# Side-chain edits at a nanobody interface with a PemK/MazF family toxin

The target was a bacterial type II toxin-antitoxin system PemK/MazF family toxin.

Target sequence: MRRIVRGEVWIVDLGYQGKIRPCVVISQEPEDIDRDLRTVAPFTTQPRRSRFEVPLDVPALSREKSVVDAQNLMTTTSSKFLRKVGRLSGVQLDEVCAAARAWLEL

Starting nanobody, numbered sequentially along the chain: QVQLQESGGGLVQPGGSLRLSCAASGFTFSDYIMSWVRQAPGEGREWVSYISDTGDSKYYARSVKGRFTIARDNVKNTLYLLMDSLKSDDTAVYYCARYDIEYWDNPGFKHWGQGTQVTVSS

Structure prediction before any mutation:
């Protein structure tokens, strides 16, 4: 099983209509009894200034600010993860997760 | 300088097989997601298959799944497409493409080869 760690940024195949997109992993690693799933938040190229969007500096993606859409959470299998491109700092990950928690009211 | 050179196309009868190759140079091949894309005459480009940087994950368009196999050799810096059970609808120019992340959060397949012609006719 390919190792995919919380806070990592991966290029992920988001399905039938989705394009290959950079995403940050926000879920923990599954154990053997768990399903082979990861929950991600995708980066967007069309930000709309939503309070659930998180601007981040991610040098592996862009020299300019990248925006994570923490409202558009997606869960998929490890087979959809195509390339690791980086990892968020603890502070950056906390910001993404806080936006996701706010969206979900958790 | 990024170079992608496809080969292995040709004329084949329906039900036949071909193996396409794409020789890569000018970059660290093993760092990149690679794809095959095809374009039939008078049509837009259609993606055929993706392969992860390590080769562990492979994806296919519905129209080719079960008939085509993507593979890579990261030692020889070569991408492959094994095509079986070819149909007339598979007639197209086949391109090798590299997935890039642009500076302004505009990722995509930005480097392409010149293509190799595949023609399936009786």
């Amino acid at each position: 099983m390919r190792r995919i760690v919380r806070g990592e940024v991966w290029i992920v195949d988001l399905g039938y209509q989705g394009k290959i997109r950079p995403c940050v992993v926000i879920s923990q690693e599954p154990e053997d009894i768990d399903r082979d799933l990861r929950t991600v938040a995708p980066f967007t190229t069309q930000p709309r200034r939503s309070r659930f969007e998180v601007p981040l500096d991610v040098p592996a993606l862009s020299r300019e600010k990248s925006v994570v859409d923490a409202q558009n959470l997606m869960t998929t299998t490890s087979s959809k993860f195509l390339r690791k491109v980086g990892r968020l700092s603890g502070v950056q990950l906390d910001e993404v997760c806080a936006a996701a928690r706010a969206w979900l009211e958790l | 300088q990024v170079q992608l050179q496809e080969s292995g196309g040709g004329l084949v009868q329906p039900g036949g097989s071909l193996r396409l190759s794409c020789a890569a140079s000018g970059f660290t091949f093993s760092d990149y997601i690679m794809s095959w894309v095809r374009q039939a005459p008078g049509e837009g480009r259609e993606w055929v298959s993706y392969i992860s940087d390590t080769g562990d994950s492979k994806y296919y368009a519905r129209s080719v799944k079960g008939r085509f196999t993507i593979a890579r050799d990261n030692v020889k810096n070569t991408l492959y497409l094994l095509m079986d059970s070819l149909k007339s609808d598979d007639t197209a120019v086949y391109y090798c493409a590299r997935y890039d992340i642009e500076y302004w959060d505009n990722p995509g397949f930005k480097h392409w080869g010149q293509g190799t012609q595949v023609t399936v006719s009786s």

All structures and the direction of each change in binding were computed predictions, unconfirmed by measurement.

## CDR2 and CDR3 around target I11 and I20

The first variant, Y to H at position 50 with I to V at position 101, was superior to the starting nanobody by the score. In CDR2, H50 kept the tyrosine's contact with target I20 and added G18. In CDR3, the shorter V101 stayed against target I11 and V85 but left L61. Binder W47 also gained target Q17 and G18, and binder W104 gained R21. Smaller side chains may have let these neighbours settle closer. Both edits were carried forward as the running best.

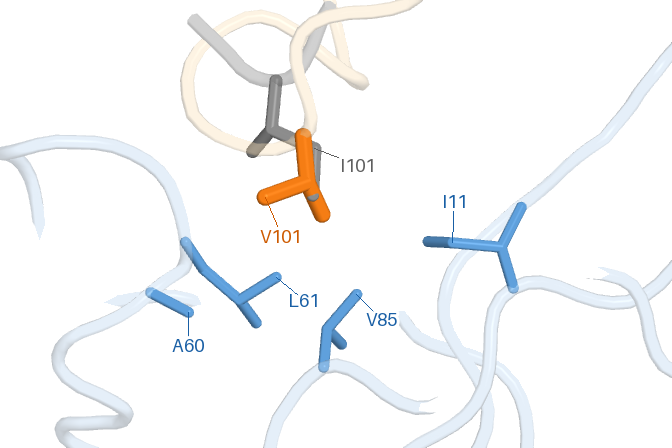
I to V at position 101 near target I11, L61 and V85, with the old side chain gray, the new one orange and target residues blue. In every panel, a dashed line is a polar contact in that particular model; the discussion ignores those that don't recur across predictions.

The next variant combined T to I at position 54, Y to F at position 99 and D to T at position 105. By the score, it was superior to the running best. I54 replaced a hydrogen bond to target R2 with packing, while binder D56 gained a salt bridge to that arginine. F99 retained target I11 and I20, nonpolar partners with no use for a hydroxyl. T105 rested against target T45, which the aspartate had only grazed. All three edits were kept, their separate contributions unresolved.

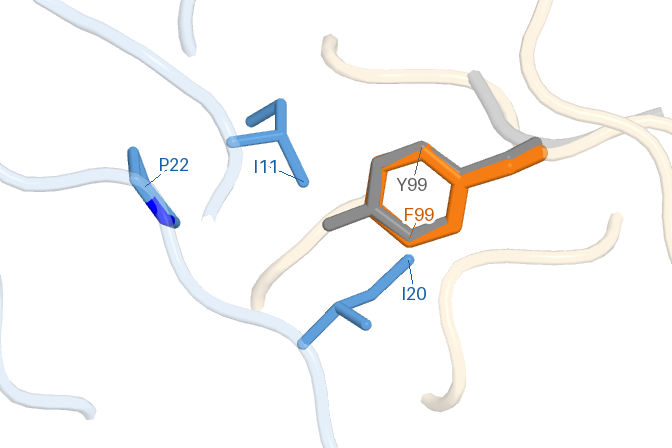
Y to F at position 99, beside target I11, I20 and P22.

## The loops facing target R2, T45 and L61

H to Y at position 50, D to T at position 53 and W to Y at position 104 gave a variant far inferior by the score. It could not be placed reliably on the target, so only the old contacts offered clues. Binder D53 had formed a salt bridge with target R2, H50 had touched G18, and W104 had spanned R21, P22, F43, T44, T45 and L61. Losing the charge or shrinking the ring could each have been costly.

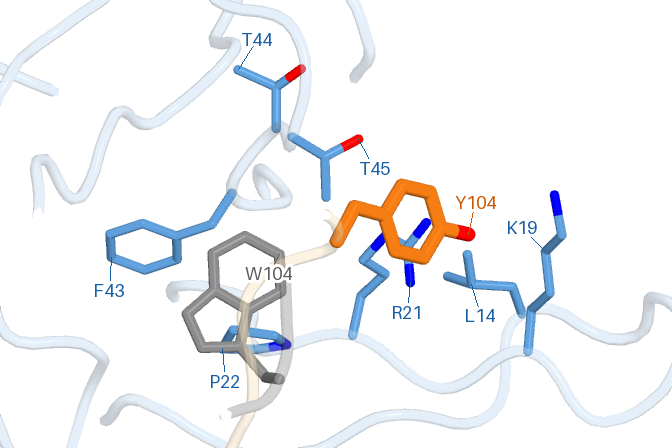
W to Y at position 104, overlaid on the earlier design's pose, with target R21, P22, F43 and T45.

Pairing D to L at position 53 with I to R at position 54 also proved far inferior by the score. L53 still touched target R83 but lost the salt bridge to R2 and the backbone hydrogen bond to L82. R54 found no stable partner, and binder I33 and S52 lost contacts too. Removing an acid and adding a base beside target R2 probably made the local charges less compatible.

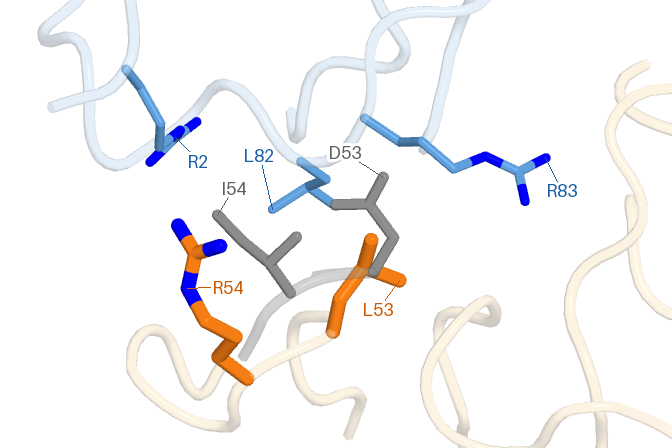
D to L at position 53 and I to R at position 54, with target R2, L82 and R83.

With S to A at position 57 and E to Y at position 102, the design was inferior by the score. Y102 lay against target A60, L61 and S62, which the glutamate had only brushed. However, A57 lacked the serine's hydrogen bond to the target S79 backbone, binder Y59 lost a bond to S79, and binder V101 and W104 left L61. These losses apparently outweighed the new aromatic contact, and neither edit was kept.

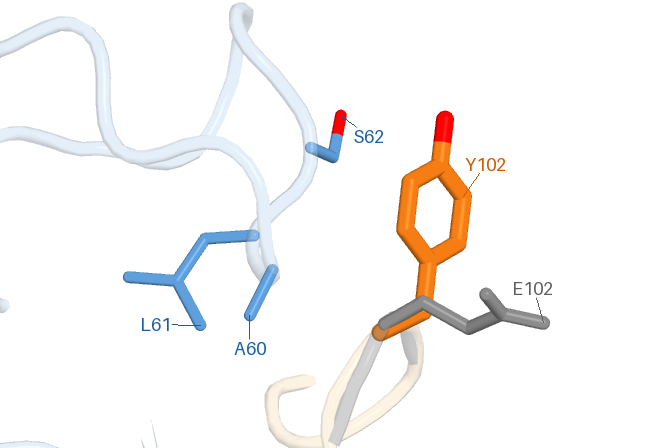
E to Y at position 102, beside target A60, L61 and S62.

## CDR2 around target G18 and S79 to L82

A variant carrying Y to F at position 59 and N to Q at position 106 was superior by the score. F59 gave up the tyrosine's hydrogen bonds to target S79 but kept its ring against D13, K80 and L82. Q106 made marginal contact with target E64, whereas the asparagine had no steady partner. Binder V101 and W104 lost target L61. These contacts did not readily explain the gain. Both edits entered the running best.

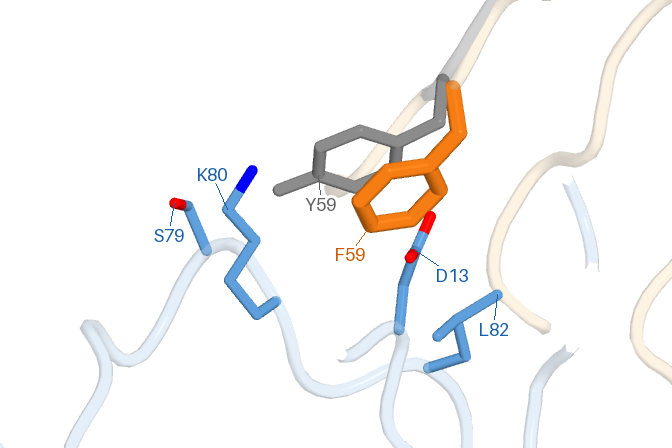
Y to F at position 59, among target D13, S79, K80 and L82.

Together, H to F at position 50, F to Y at position 59 and Y to N at position 103 were far inferior by the score. In the running best, H50 hydrogen-bonded to the target G18 backbone, which a phenylalanine side chain cannot do. F50 instead lay against target D13, I20 and L82, while Y59 moved to G18. N103 lost the tyrosine's contact with target R63, and binder W47 lost Q17. The two CDR2 rings may have competed for one surface.

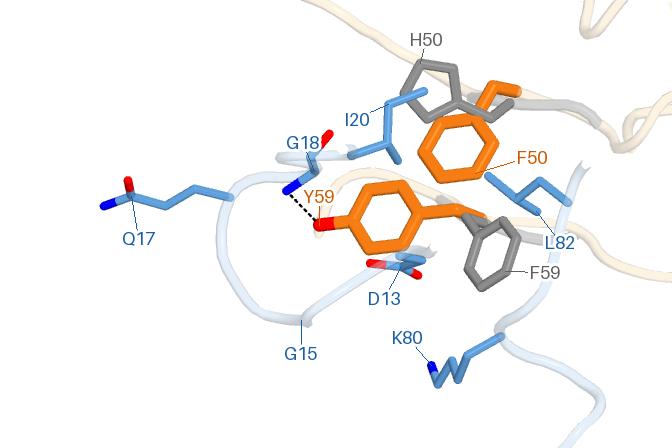
F to Y at position 59 and H to F at position 50, with target D13, G18, I20 and L82.

D to E at position 53 and S to F at position 57 left the design far inferior by the score, with no dependable model of the complex. Glutamate kept the charge that had paired with target R2 but lengthened its reach. Phenylalanine put a bulky ring where serine had bonded to the target S79 backbone. Either could have spoiled a close fit.

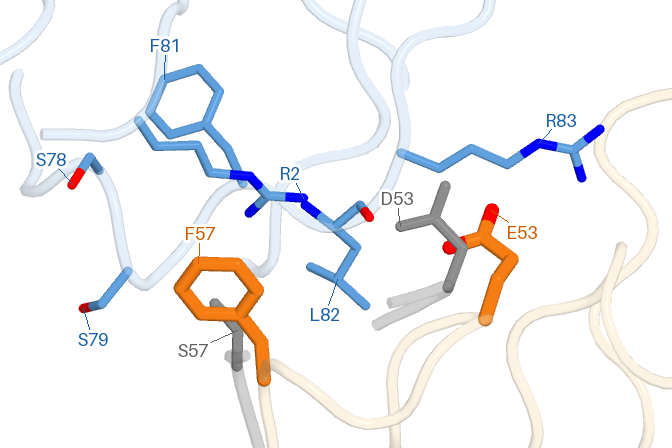
S to F at position 57 and D to E at position 53, with target R2, S79, L82 and R83.

When F to Y at position 59 and Y to N at position 103 were tested with H50 retained, the variant was inferior by the score. Y59 hydrogen-bonded to target S79 and K80, but N103 again lost R63. Binder H50 shifted from target G18 and I20 to D13 and L82. Added hydrogen bonds thus did not ensure better predicted binding. The decline was milder than when the same pair accompanied F50, suggesting that phenylalanine there had done additional harm.

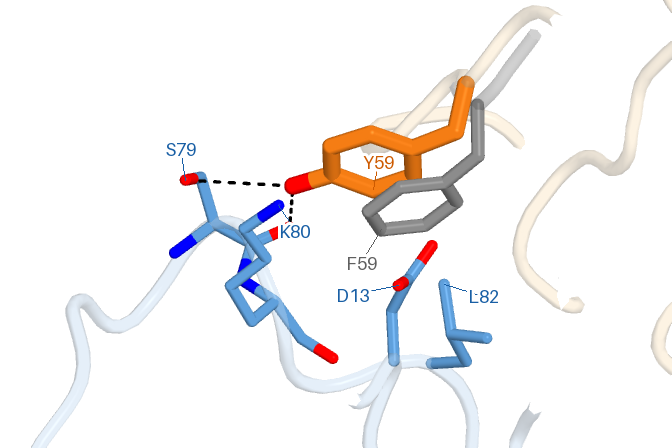
F to Y at position 59, with target D13, S79, K80 and L82.

## CDR1 and CDR2 along target L82 and R83

The combination of I to V at position 33 and S to R at position 52 was far inferior by the score. No reliable bound arrangement emerged. Binder I33 had reached target I11, I20, L82 and R83, and the small S52 had sat against L82. Valine may have underfilled this largely nonpolar patch, or the long, charged arginine may have crowded it.

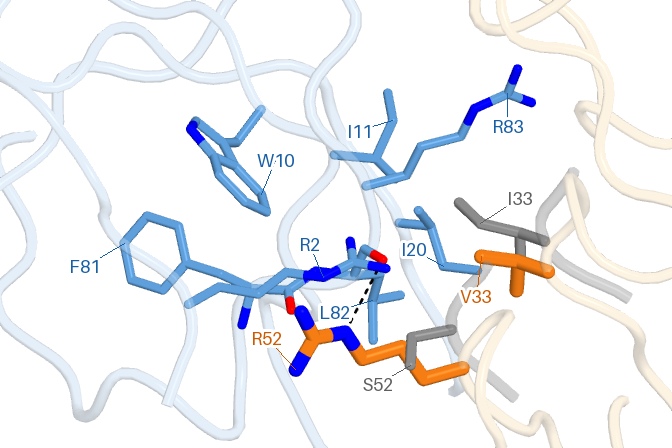
S to R at position 52 and I to V at position 33, near target I11, I20, L82 and R83.

Y to E at position 32 came with D to Y at position 53, and the result was far inferior by the score. E32 formed a salt bridge with target R83, which the old tyrosine had scarcely reached. Y53 preserved the backbone hydrogen bond to target L82 and packed against L82 and R83, but lost R2. The new charge pair apparently could not substitute for the old one.

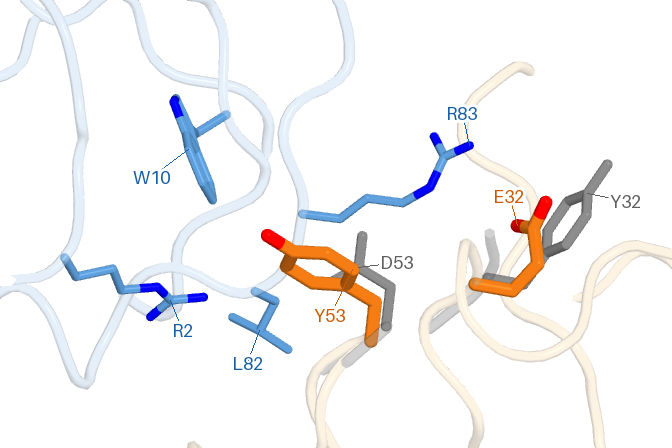
D to Y at position 53 and Y to E at position 32, with target R2, L82 and R83.

Introducing D to P at position 53 and Y to D at position 103 likewise made the design far inferior by the score. Proline has neither a charge nor a backbone amide hydrogen, and P53 lost both target R2 and the bond to L82, retaining only R83. Binder I54 also left R2, and D103 lost target R63. New contacts from binder V101 to R83 and W104 to L61 evidently did not compensate.

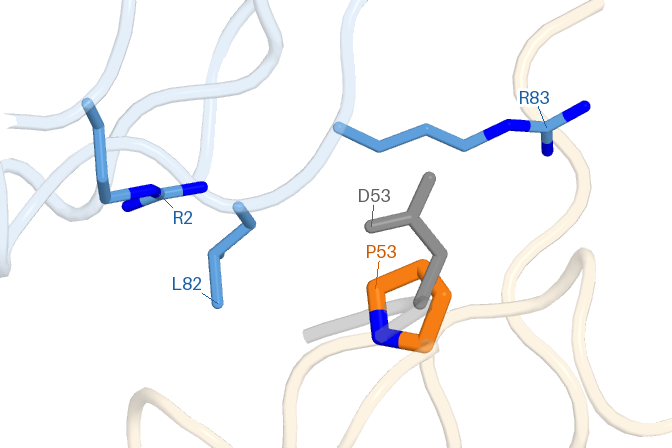
D to P at position 53, beside target R2, L82 and R83.

## Binder position 50 and the target G18 loop

A variant with H to Y at position 50, F to Y at position 59 and Q to K at position 106 was inferior by the score. Y50 reproduced the histidine's contacts, including the bond to the target G18 backbone. Y59, however, left target D13, K80 and L82 to bond with G18 as well. K106 lost the faint contact with target E64, and binder W47 lost Q17. Displacement of the ring at position 59 was one plausible cause.

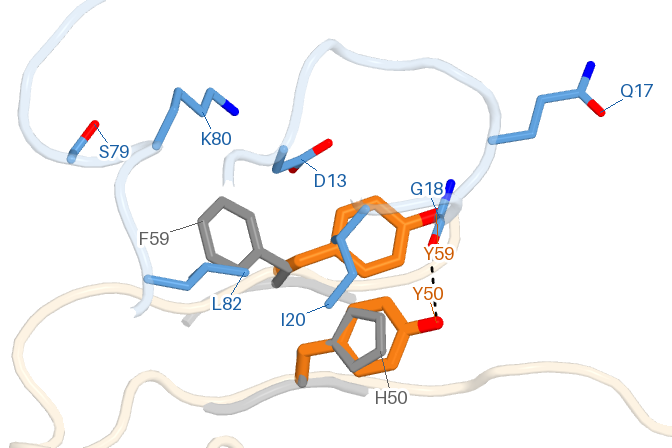
F to Y at position 59 and H to Y at position 50, with target D13, G18, I20 and L82.

D to Y at position 31 together with H to T at position 50 was about level with the running best by the score. Y31 kept the hydrogen bond to target R83, a backbone interaction that needed no particular side chain. T50 gave up target G18 and I20 and only skimmed L82. The histidine's contacts therefore seemed dispensable, unless Y31 offset their loss. The running best was unchanged.

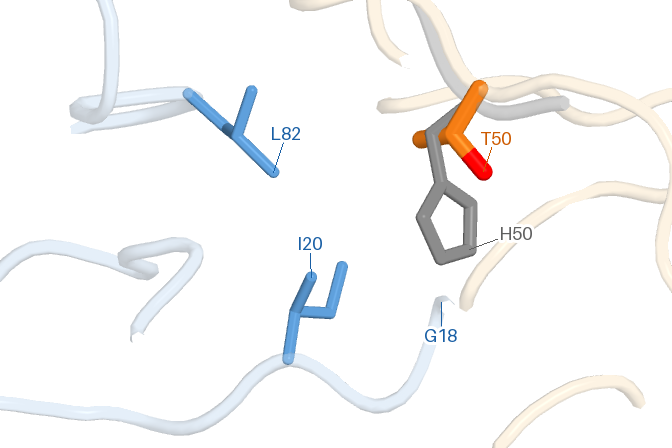
H to T at position 50, near target G18, I20 and L82.

## Binder position 57 and the target helix

S to Y at position 57, F to Y at position 59 and Y to S at position 103 produced a design far inferior by the score. Its placement was too uncertain to assign contacts. The edits removed the serine that bonded to target S79 and the ring that lay on R63, and added a hydroxyl to the ring facing K80. Crowding at the short target helix was a possible explanation.

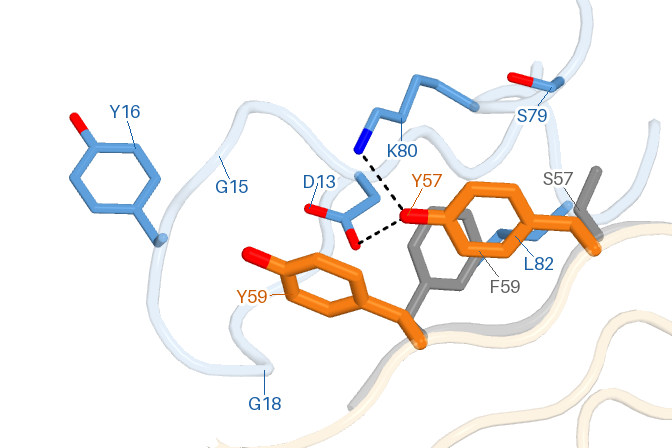
F to Y at position 59 and S to Y at position 57, with target D13, S79, K80 and L82.

The variant bearing S to F at position 57 and F to I at position 99 was also far inferior by the score, and its complex remained unresolved. As before, an aromatic ring replaced the small hydrogen-bond donor beside target S79, consistent with limited room there. Removing the binder F99 ring from target I11 and I20 may also have contributed.

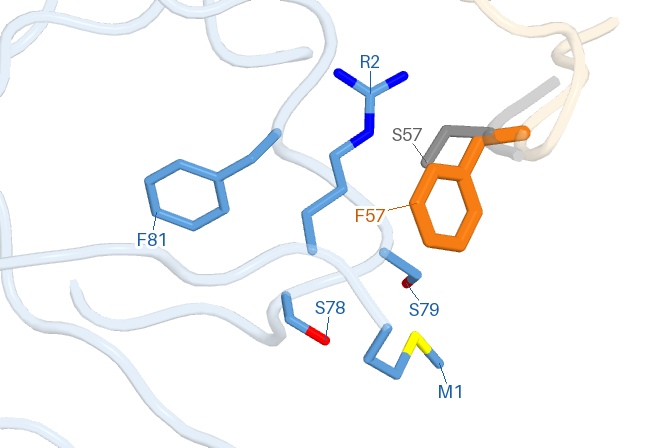
S to F at position 57, near target R2, S78, S79 and F81.

## The target R2 and F43 to T45 loops

With D to N at position 53 and I to F at position 54, the variant was far inferior by the score. Asparagine is close to aspartate in size but neutral. N53 lost the salt bridge to target R2 and the backbone bond to L82, barely reaching L82 and R83. F54 also lost R2, although binder V101 and W104 regained target L61. This suggested a need for charge at position 53, with the larger neighbour as a confounding factor.

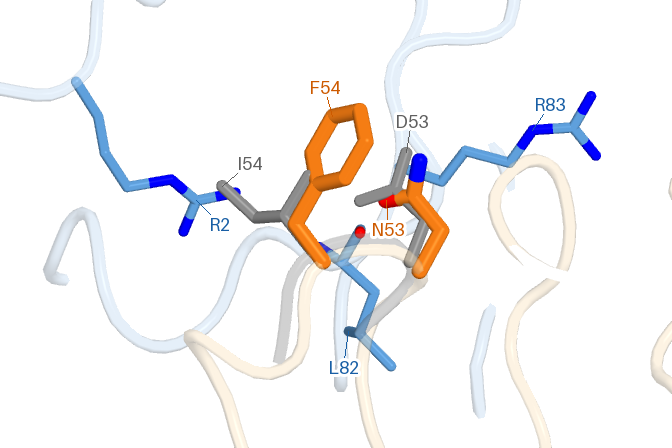
D to N at position 53 and I to F at position 54, with target R2, L82 and R83.

H to E at position 50 plus W to Y at position 104 was far inferior by the score and yielded no trustworthy complex. Glutamate introduced a charge where histidine had met target G18 and the nonpolar I20. Tyrosine offered less ring surface than tryptophan for target R21, P22 and F43 to T45. Either edit could have been responsible, and neither was kept.

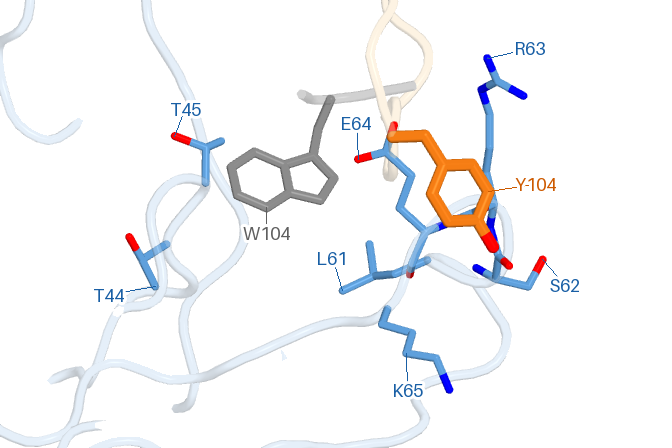
W to Y at position 104, overlaid on the earlier design's pose, with target T44, T45, L61 and R63.

## The whole interface

The overall best design carried H50, I54, F59, F99, V101, T105 and Q106. It was far superior to the starting nanobody by the score, and its interface was predicted with confidence.

Final sequence: QVQLQESGGGLVQPGGSLRLSCAASGFTFSDYIMSWVRQAPGEGREWVSHISDIGDSKFYARSVKGRFTIARDNVKNTLYLLMDSLKSDDTAVYYCARFDVEYWTQPGFKHWGQGTQVTVSS

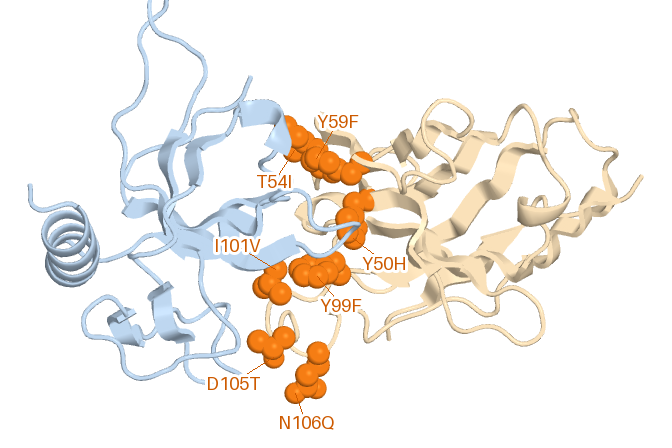
The final complex, with the target pale blue, the binder pale orange and side chains that differ from the start as orange spheres.

The predictions favored aspartate at binder position 53, paired with target R2 and bonded through its backbone to L82, with I54 and D56 also engaging R2. They favored small serines at positions 52 and 57, against target L82 and S79 respectively. Nonpolar binder I33, F99 and V101 covered the strand surface around target I11. Binder F59 lay against target D13, K80 and L82, binder Y103 against R63, and the broad W104 across R21, P22 and F43 to T45. Histidine suited position 50, joining framework W47 at target G18, although threonine was tolerated alongside Y31.

The predictions disfavored every variant that replaced binder D53, S57, Y103 or W104 or restored tyrosine at position 59, as well as those with phenylalanine or glutamate at position 50 or arginine at position 52. Because edits always came in groups, these preferences remained inferences. The most consistent were to keep the aspartate facing target R2 and to avoid a bulky ring at binder position 57.